# Reshaping a nanobody against a DUF2384 protein

The target is a bacterial DUF2384 domain-containing protein.

Target sequence: MIQAEKIAEVMGVTCRIHSLFDLAETVAHGLPKKALQATIKHLTLDSETAKLISNQLVPPATFKRRKTRLSPQESERVERLARVYATALDVWDDDDDTRQFLFAPHAMLNQKRPIDVAFTELGARQIEQILSNIKYGLPA

Starting nanobody, numbered sequentially along the chain: QLQLVESGGGLVQAGGSMRLSCAASGSIRLSWTGWHRQAPGKQRELVAAILGKTIRFDDSVKGRFTISRDNTKNTVYLQMNSLKVEDTAVYYCARLDNIYDPRVYWGQGTQVTVSS

In silico complex, binder last:
């Protein structure tokens, strides 16, 4: 299980998060607007891809209306992708390898990309399970 | 076809040290890589493997062996310290299955002989 501090680091959240309980409370109150961009910056270096993912997490008109914080629902979507990124980074220990994993089609996902599967909570759990199996499985 | 070439084996006295290298002909990123060994009359057994920061050791070598990987050189290293006679075996480098290629690739093996 990935540490809450690692998830918070991906989102660029400066509050003190020491547990999954702290993270859940922060998400329930709404993440700062900057958490969207901080998370996207980790996920990809390509500006077109960044725009597509950002718009899918928080529609542009909605984002513009936010003064300081995302809604709890928007925050859950941002945290979900940040958690998947942090979990993958824990396995690969390299941002480029992490992005290669997230954006390459995978046979176990019917040739879908992990990043696309991770947009739902069940999909994110599936990606996290794949990563856990890679890290904790016995090498052949 | 990925090819793996071991080097560094040979004869060493008990208590000594030896460093094995394994050069891959292509990328070993996103895969477990490491070392197995096969002693006379025994089955090939995992010695050590590495993925990112995650390292696995057989219990018999913990504290004595270290493993590292240089992705820019596609090379895996096994540093063996405090060698014992029971460490005598043929050591094989392997690129184990990864999420994009389920095949396991083996090197030709290098003999390590530890004399008392």
């Amino acid at each position: 299980m990935i540490q809450a501090e690692k998830i918070a680091e991906v989102m660029g959240v400066t509050c003190r998060i020491h547990s999954l309980f702290d993270l859940a409370e922060t998400v329930a109150h709404g993440l700062p607007k900057k958490a969207l961009q901080a998370t996207i910056k980790h996920l990809t270096l390509d500006s077109e891809t960044a725009k597509l993912i950002s718009n899918q997490l928080v529609p542009p008109a909605t984002f513009k209306r936010r003064k300081t914080r995302l809604s709890p629902q928007e925050s859950e979507r941002v945290e979900r992708l940040a958690r998947v990124y942090a979990t993958a980074l824990d396995v690969w220990d390299d941002d480029d390898d992490t992005r290669q994993f997230l954006f390459a089609p995978h046979a176990m996902l019917n040739q879908k990309r992990p990043i696309d599967v991770a947009f739902t909570e069940l999909g994110a759990r599936q990606i996290e399970q794949i990563l856990s199996n890679i890290k904790y499985g016995l090498p052949a | 076809q990925l090819q793996l070439v071991e080097s560094g084996g040979g004869l060493v006295q008990a208590g000594g040290s030896m460093r094995l290298s394994c050069a891959a002909s292509g990328s070993i990123r996103l895969s477990w890589t490491g070392w197995h060994r096969q002693a006379p009359g025994k089955q090939r057994e995992l010695v050590a493997a590495i993925l990112g920061k995650t390292i696995r050791f057989d219990d018999s070598v913990k504290g004595r062996f270290t493993i590292s990987r240089d992705n820019t050189k596609n090379t895996v290293y096994l540093q063996m310290n405090s060698l014992k006679v029971e460490d005598t075996a043929v050591y094989y480098c392997a690129r184990l299955d990864n999420i994009y290629d389920p095949r396991v690739y083996w090197g030709q093996g290098t003999q390590v002989t530890v004399s008392s």

Every structure and binding outcome here is computed, and none is measured.

## Round 1: Ser31Val, Gly52Lys, Arg56Lys

When these replacements enter the starting design, our first incumbent, predicted binding declines. In binder CDR2, Lys52 gains salt bridges to target Asp94 and Asp97. Lys56 hydrogen-bonds to the backbone of target Tyr136 and Gly137, but loses arginine's bond to Lys135 and its packing against Tyr136. Binder Val31 makes no lasting contact. The losses may outweigh the new charge pairs, though no single replacement can be blamed.

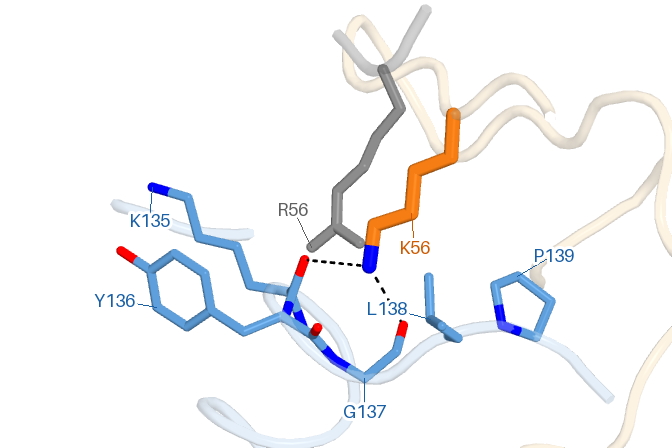
Arg56Lys beside target Lys135 to Pro139, with the old side chain gray, the new one orange and target residues blue. Dashes in these pictures mark polar contacts in a single prediction; the text follows the consensus of the predictions, so the two can differ.

## Round 2: Lys53Thr

Swapping in Lys53Thr leaves predicted binding about the same, so the incumbent stays. Threonine still rests against target loop residue Asp93 but cannot form lysine's salt bridge. That bridge apparently adds little, perhaps because pairing charges also costs them contact with water.

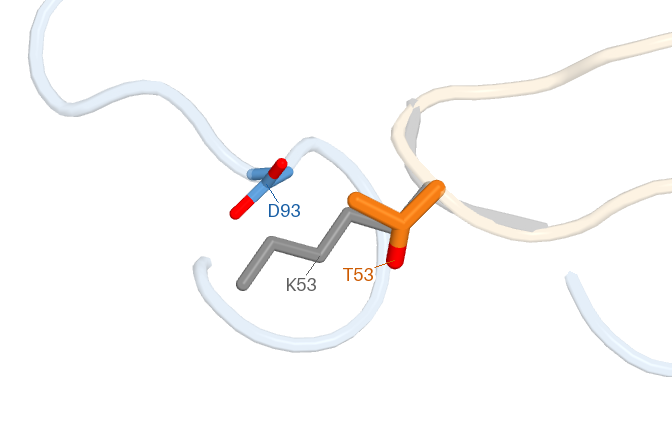
Lys53Thr beside target Asp93.

## Round 3: Leu51Met

Leu51Met pushes predicted binding downward and is dropped. Both CDR2 side chains lie against Trp92 and Ile134, hydrophobic residues on target helices. With methionine, however, binder Ile99 loses its packing against target His106 and Ile134. The longer, more flexible chain may disturb a patch that leucine fits well.

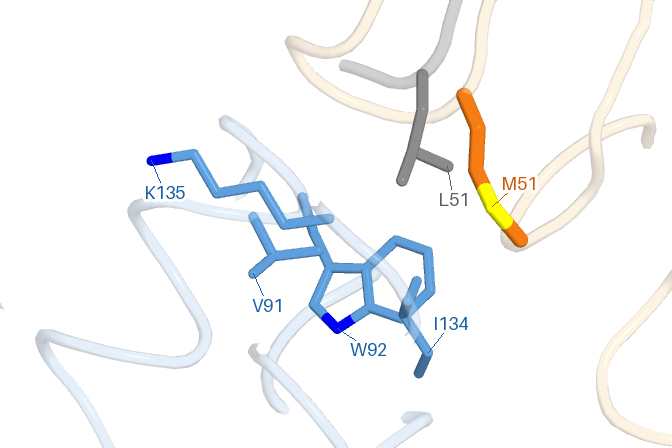
Leu51Met near target Val91, Trp92, Ile134 and Lys135.

## Round 4: Leu51Met, Arg56Thr, Tyr100Met

When these three enter the incumbent, predicted binding declines sharply, and they are discarded. No reliable bound arrangement emerges, so the new contacts are unknown. Leu51Met is already unfavorable alone. Threonine may also be too short for Arg56's bonds to the target backbone, while methionine removes the CDR3 tyrosine that meets target Ala104.

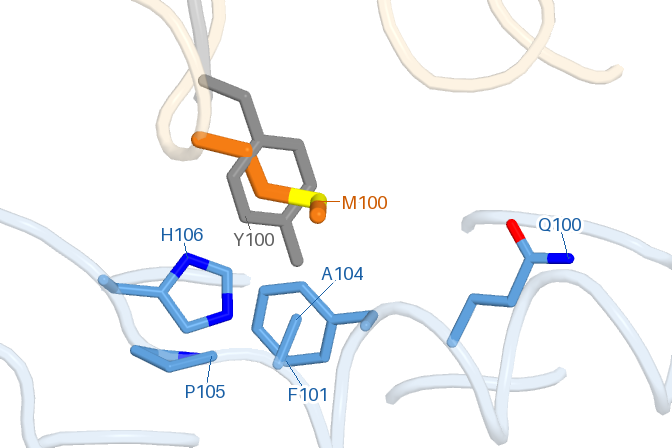
Tyr100Met near target Gln100, Phe101 and Ala104 to His106.

## Round 5: Lys53Tyr

Swapping in Lys53Tyr leaves a weaker predicted binder, and the incumbent stands. Tyrosine keeps the packing against target Asp93 and exchanges the salt bridge for a hydrogen bond. Since threonine gives up the charge harmlessly, the ring's bulk is a likelier cause, though the contacts show no clear penalty.

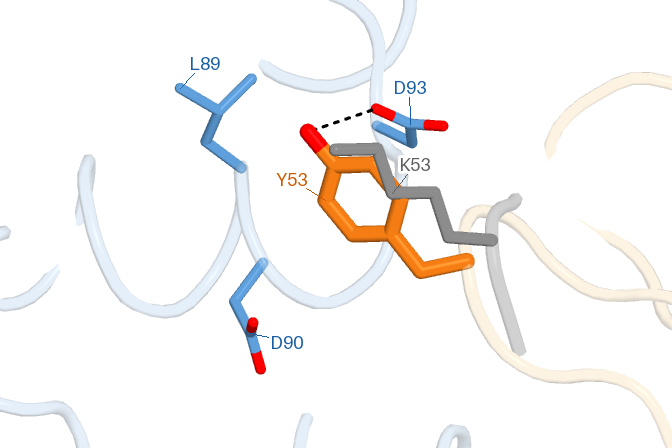
Lys53Tyr near target Leu89, Asp90 and Asp93.

## Round 6: Leu30Ile, Leu51Val, Arg56His

Together, these replacements push predicted binding far downward and are rejected. The complex is too uncertain to inspect. In the incumbent, Leu30 of CDR1 covers target Trp92, Asp97 and Gln100, and binder Leu51 shares that tryptophan. Reshaping both leucines while shortening residue 56 plausibly loosens several contacts at once.

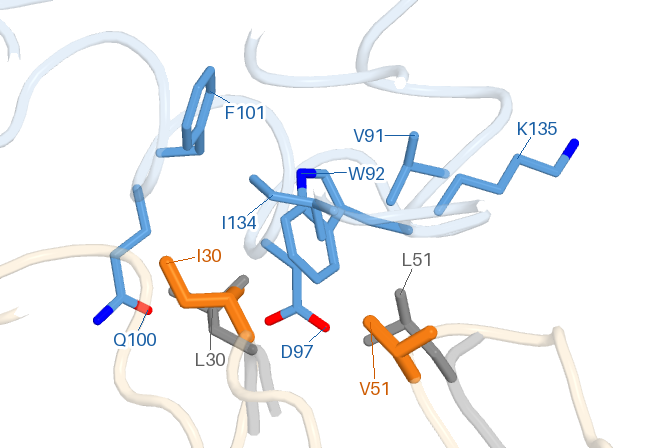
Leu30Ile and Leu51Val near target Trp92, Asp97, Gln100 and Ile134.

## Round 7: Leu96Phe

When Leu96Phe is introduced, predicted binding improves, giving a new incumbent. Leucine at this CDR3 position reaches only target Pro139, whereas phenylalanine also meets Leu138. The broad ring probably covers more of the target's nonpolar C-terminal tail. Contacts change farther away too: binder Leu30 gains a backbone hydrogen bond to target Trp92, and binder Arg29 trades its bridge with target Asp94 for contacts with Asp96 and Gln100.

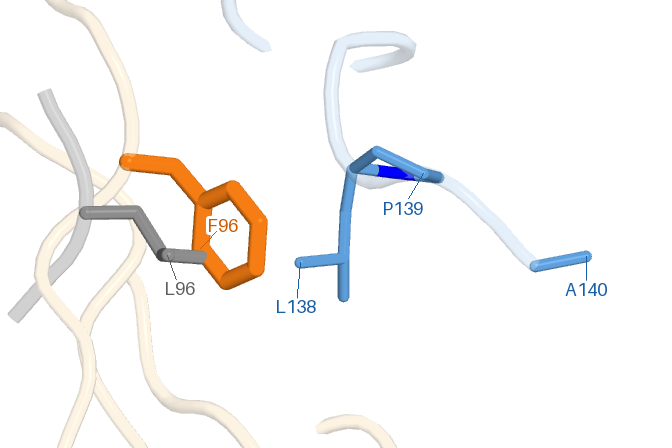
Leu96Phe beside target Leu138, Pro139 and Ala140.

## Round 8: Gly52Ser, Lys53Thr, Tyr100Arg

Swapping in this trio leaves a much weaker predicted binder, so the incumbent stays. Binder Ser52 gains packing and a hydrogen bond with target Trp92. However, Thr53 loses the backbone bond to target Trp92 and the bridge to Asp94 that lysine makes in this incumbent, and Arg100 only grazes target Ala104, where tyrosine packs. These losses may add up, but their separate costs are unknown.

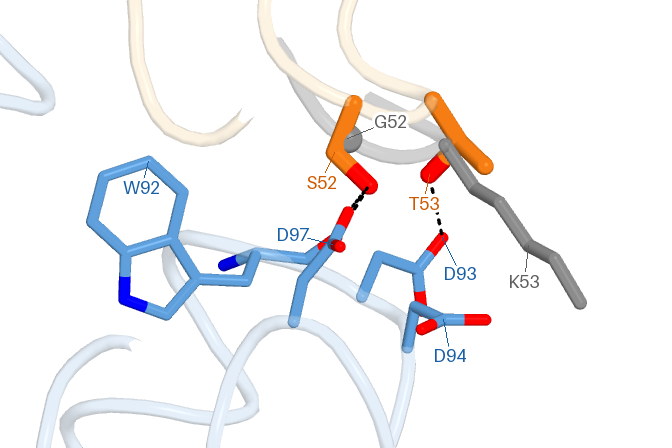
Lys53Thr and Gly52Ser near target Trp92, Asp93, Asp94 and Asp97.

## Round 9: Trp32Ile, Gly52Val, Phe96Trp

This set pushes predicted binding steeply downward and is dropped. In CDR1, isoleucine lacks the ring NH that lets Trp32 hydrogen-bond to the backbone of target Ile134 and Lys135. Binder Trp96 keeps target Pro139 but loses Leu138, while binder Val52 settles against target Trp92. The whole nanobody shifts, suggesting that the new shapes suit the original arrangement poorly.

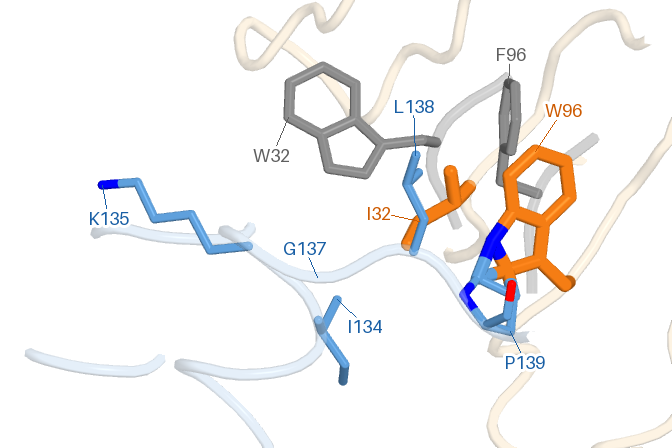
Trp32Ile and Phe96Trp near target Ile134, Lys135, Leu138 and Pro139.

## Round 10: Lys53Thr, Tyr100Arg, Pro102Tyr

When these replacements enter the incumbent, predicted binding improves, and all three are carried forward. Binder Pro102 has no stable target contact, but Tyr102 lies along the target loop at His106, Ala107 and Met108. Nearby in CDR3, Asn98 and Ile99 gain backbone hydrogen bonds with that loop. Binder Thr53 retains only packing against target Asp93, and binder Arg100 hardly engages.

Lys53Thr and Tyr100Arg also appear in round 8, making Tyr102 a plausible source of the gain. That round includes Gly52Ser as well, so the comparison does not isolate it.

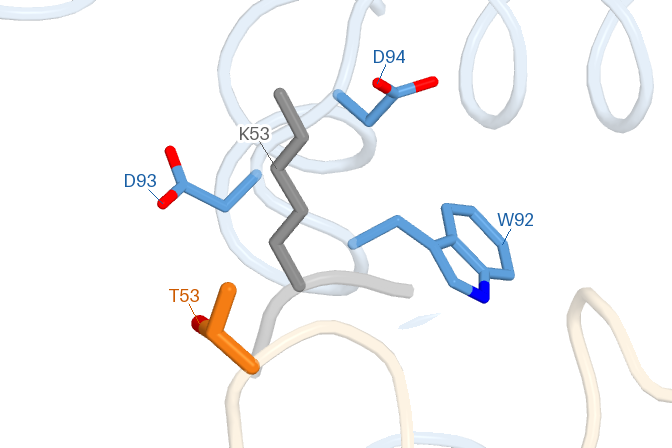
Lys53Thr near target Trp92, Asp93 and Asp94.

## Round 11: Gly52Ser, Phe96His, Asn98Val

Swapping in these three leaves a stronger predicted binder, which becomes the incumbent. Where glycine only brushes the target, Ser52 packs against target Trp92 and hydrogen-bonds to its backbone and to Asp93. Val98 keeps asparagine's contacts with target His106 and Ile134 and adds Trp92, a suitable neighbor for a nonpolar side chain. His96 retains only target Leu138, but binder Trp32, Leu46 and Ala49 take over Pro139.

The credit cannot be divided. Notice that every replacement from round 8 is now in the incumbent, suggesting that their value depends on the surrounding residues.

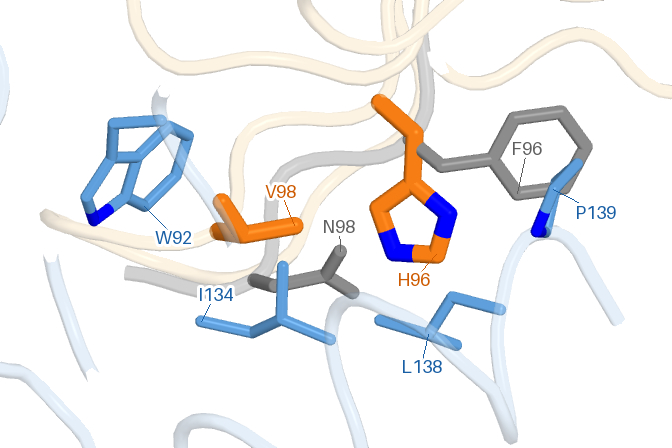
Asn98Val and Phe96His near target Trp92, Ile134, Leu138 and Pro139.

## Round 12: Tyr102Phe

Tyr102Phe pushes predicted binding downward, so tyrosine stays. Phenylalanine still covers target His106, Ala107 and Met108 but no longer reaches Leu138. Binder Arg56 also loses its bond to that leucine's backbone, and binder Val98 loses target Trp92. Only a hydroxyl is removed, and it has no evident hydrogen bond to the target, so its value may lie in extra reach or in positioning its neighbors.

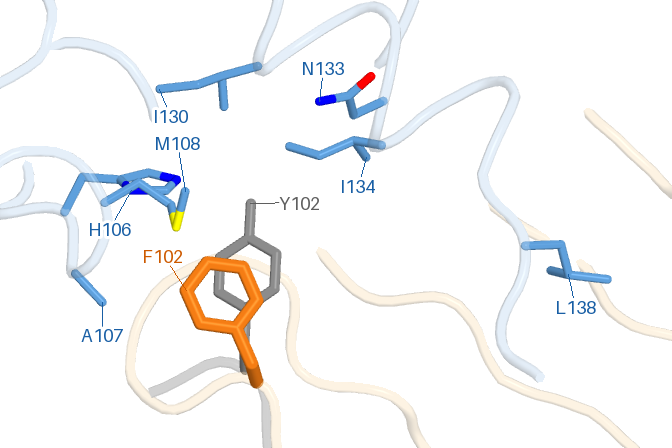
Tyr102Phe near target His106, Ala107, Met108 and Leu138.

## Round 13: Arg29Thr, Ser31Val, Asp101Thr

When this set is introduced, predicted binding declines greatly, and the incumbent is retained. There is no dependable model of the new complex. Binder Ser31 and Asp101 only skim the target in the incumbent, whereas Arg29 forms salt bridges with target Asp94 and Asp97. Losing that positive charge is a reasonable suspect, though the other replacements could alter the binder's loop shapes.

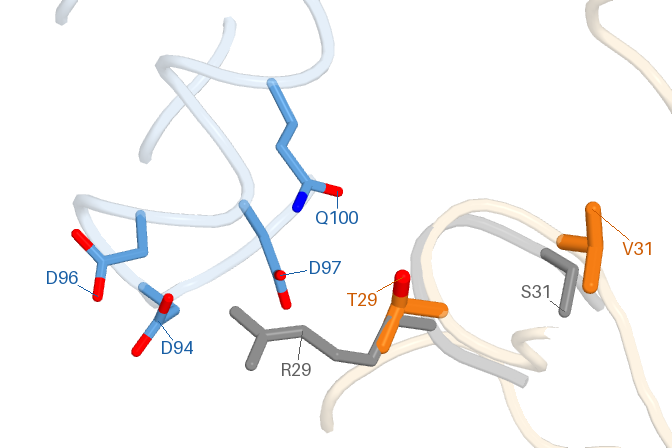
Arg29Thr and Ser31Val near target Asp94, Asp96, Asp97 and Gln100.

## Round 14: Ser52Ile, Thr53Arg, Ile99Glu

Swapping in these replacements leaves a far weaker predicted binder, and none is kept. The nanobody cannot be placed reliably, so we reason from the old contacts. Binder positions 52 and 53 lose small hydroxyl side chains that hydrogen-bond to target Asp93. Glu99 puts a charge where isoleucine meets target Phe101 and His106, and burying an unpaired charge is usually costly.

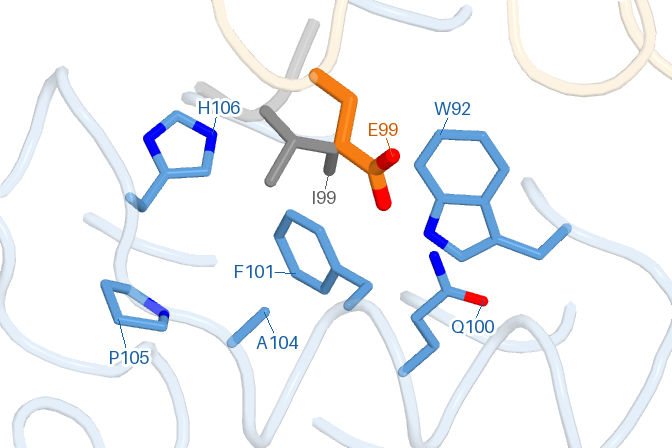
Ile99Glu near target Trp92, Phe101, Ala104 and His106.

## Round 15: Arg29Lys, Arg56Gln, Val98Ile

These replacements push predicted binding far downward and are rejected. Binder Lys29 bridges to target Asp97 but not Asp94. Gln56 touches target Leu138 but loses arginine's backbone bonds to it and to Lys135. Ile98 keeps target His106 and Ile134 yet loses Trp92. Any of these may contribute. Arginine's broad guanidinium group can serve several partners at once, which even similar side chains may fail to do.

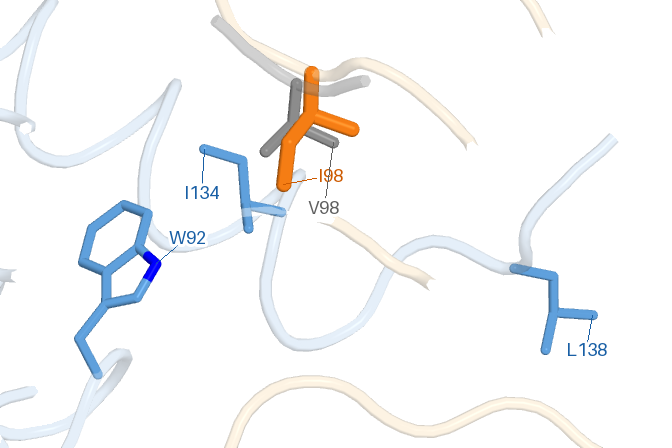
Val98Ile near target Trp92, Ile134 and Leu138.

## What the predictions favor

The best design is the incumbent from round 11, predicted to bind far better than the start, with a confidently modelled interface. It carries Gly52Ser, Lys53Thr, Leu96His, Asn98Val, Tyr100Arg and Pro102Tyr.

Final sequence: QLQLVESGGGLVQAGGSMRLSCAASGSIRLSWTGWHRQAPGKQRELVAAILSTTIRFDDSVKGRFTISRDNTKNTVYLQMNSLKVEDTAVYYCARHDVIRDYRVYWGQGTQVTVSS

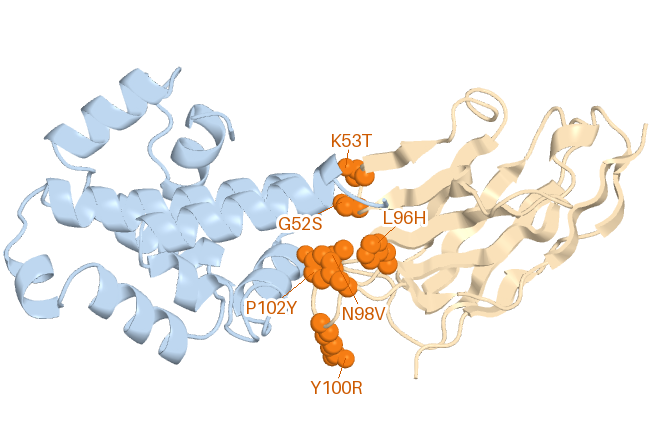
The final complex, with the target pale blue, the binder pale orange and side chains that differ from the start as orange spheres.

The predictions favor a closely fitted hydrophobic center, with binder Leu30, Leu51, Val98 and Ile99 covering target Trp92, Phe101 and Ile134. Binder Tyr102 spans the target's His106 to Met108 loop and Leu138. The target's tail is met by binder Trp32, Leu46, Ala49 and a modest ring at 96, where phenylalanine helps alone and histidine succeeds as part of a set.

Around that center, the favored design places Arg29 against target Asp94 and Asp97, small hydroxyl side chains at 52 and 53 beside target Asp93, and Trp32 and Arg56 as hydrogen-bond donors to the target's C-terminal backbone.

Single replacements argue against methionine at binder position 51, tyrosine at 53 and phenylalanine at 102. Grouped replacements caution, less directly, against removing binder Arg29, Trp32 or Arg56, or placing a charge at 99. Throughout, the predictions appear to reward side chains that fit together, and an added contact alone does not guarantee a gain.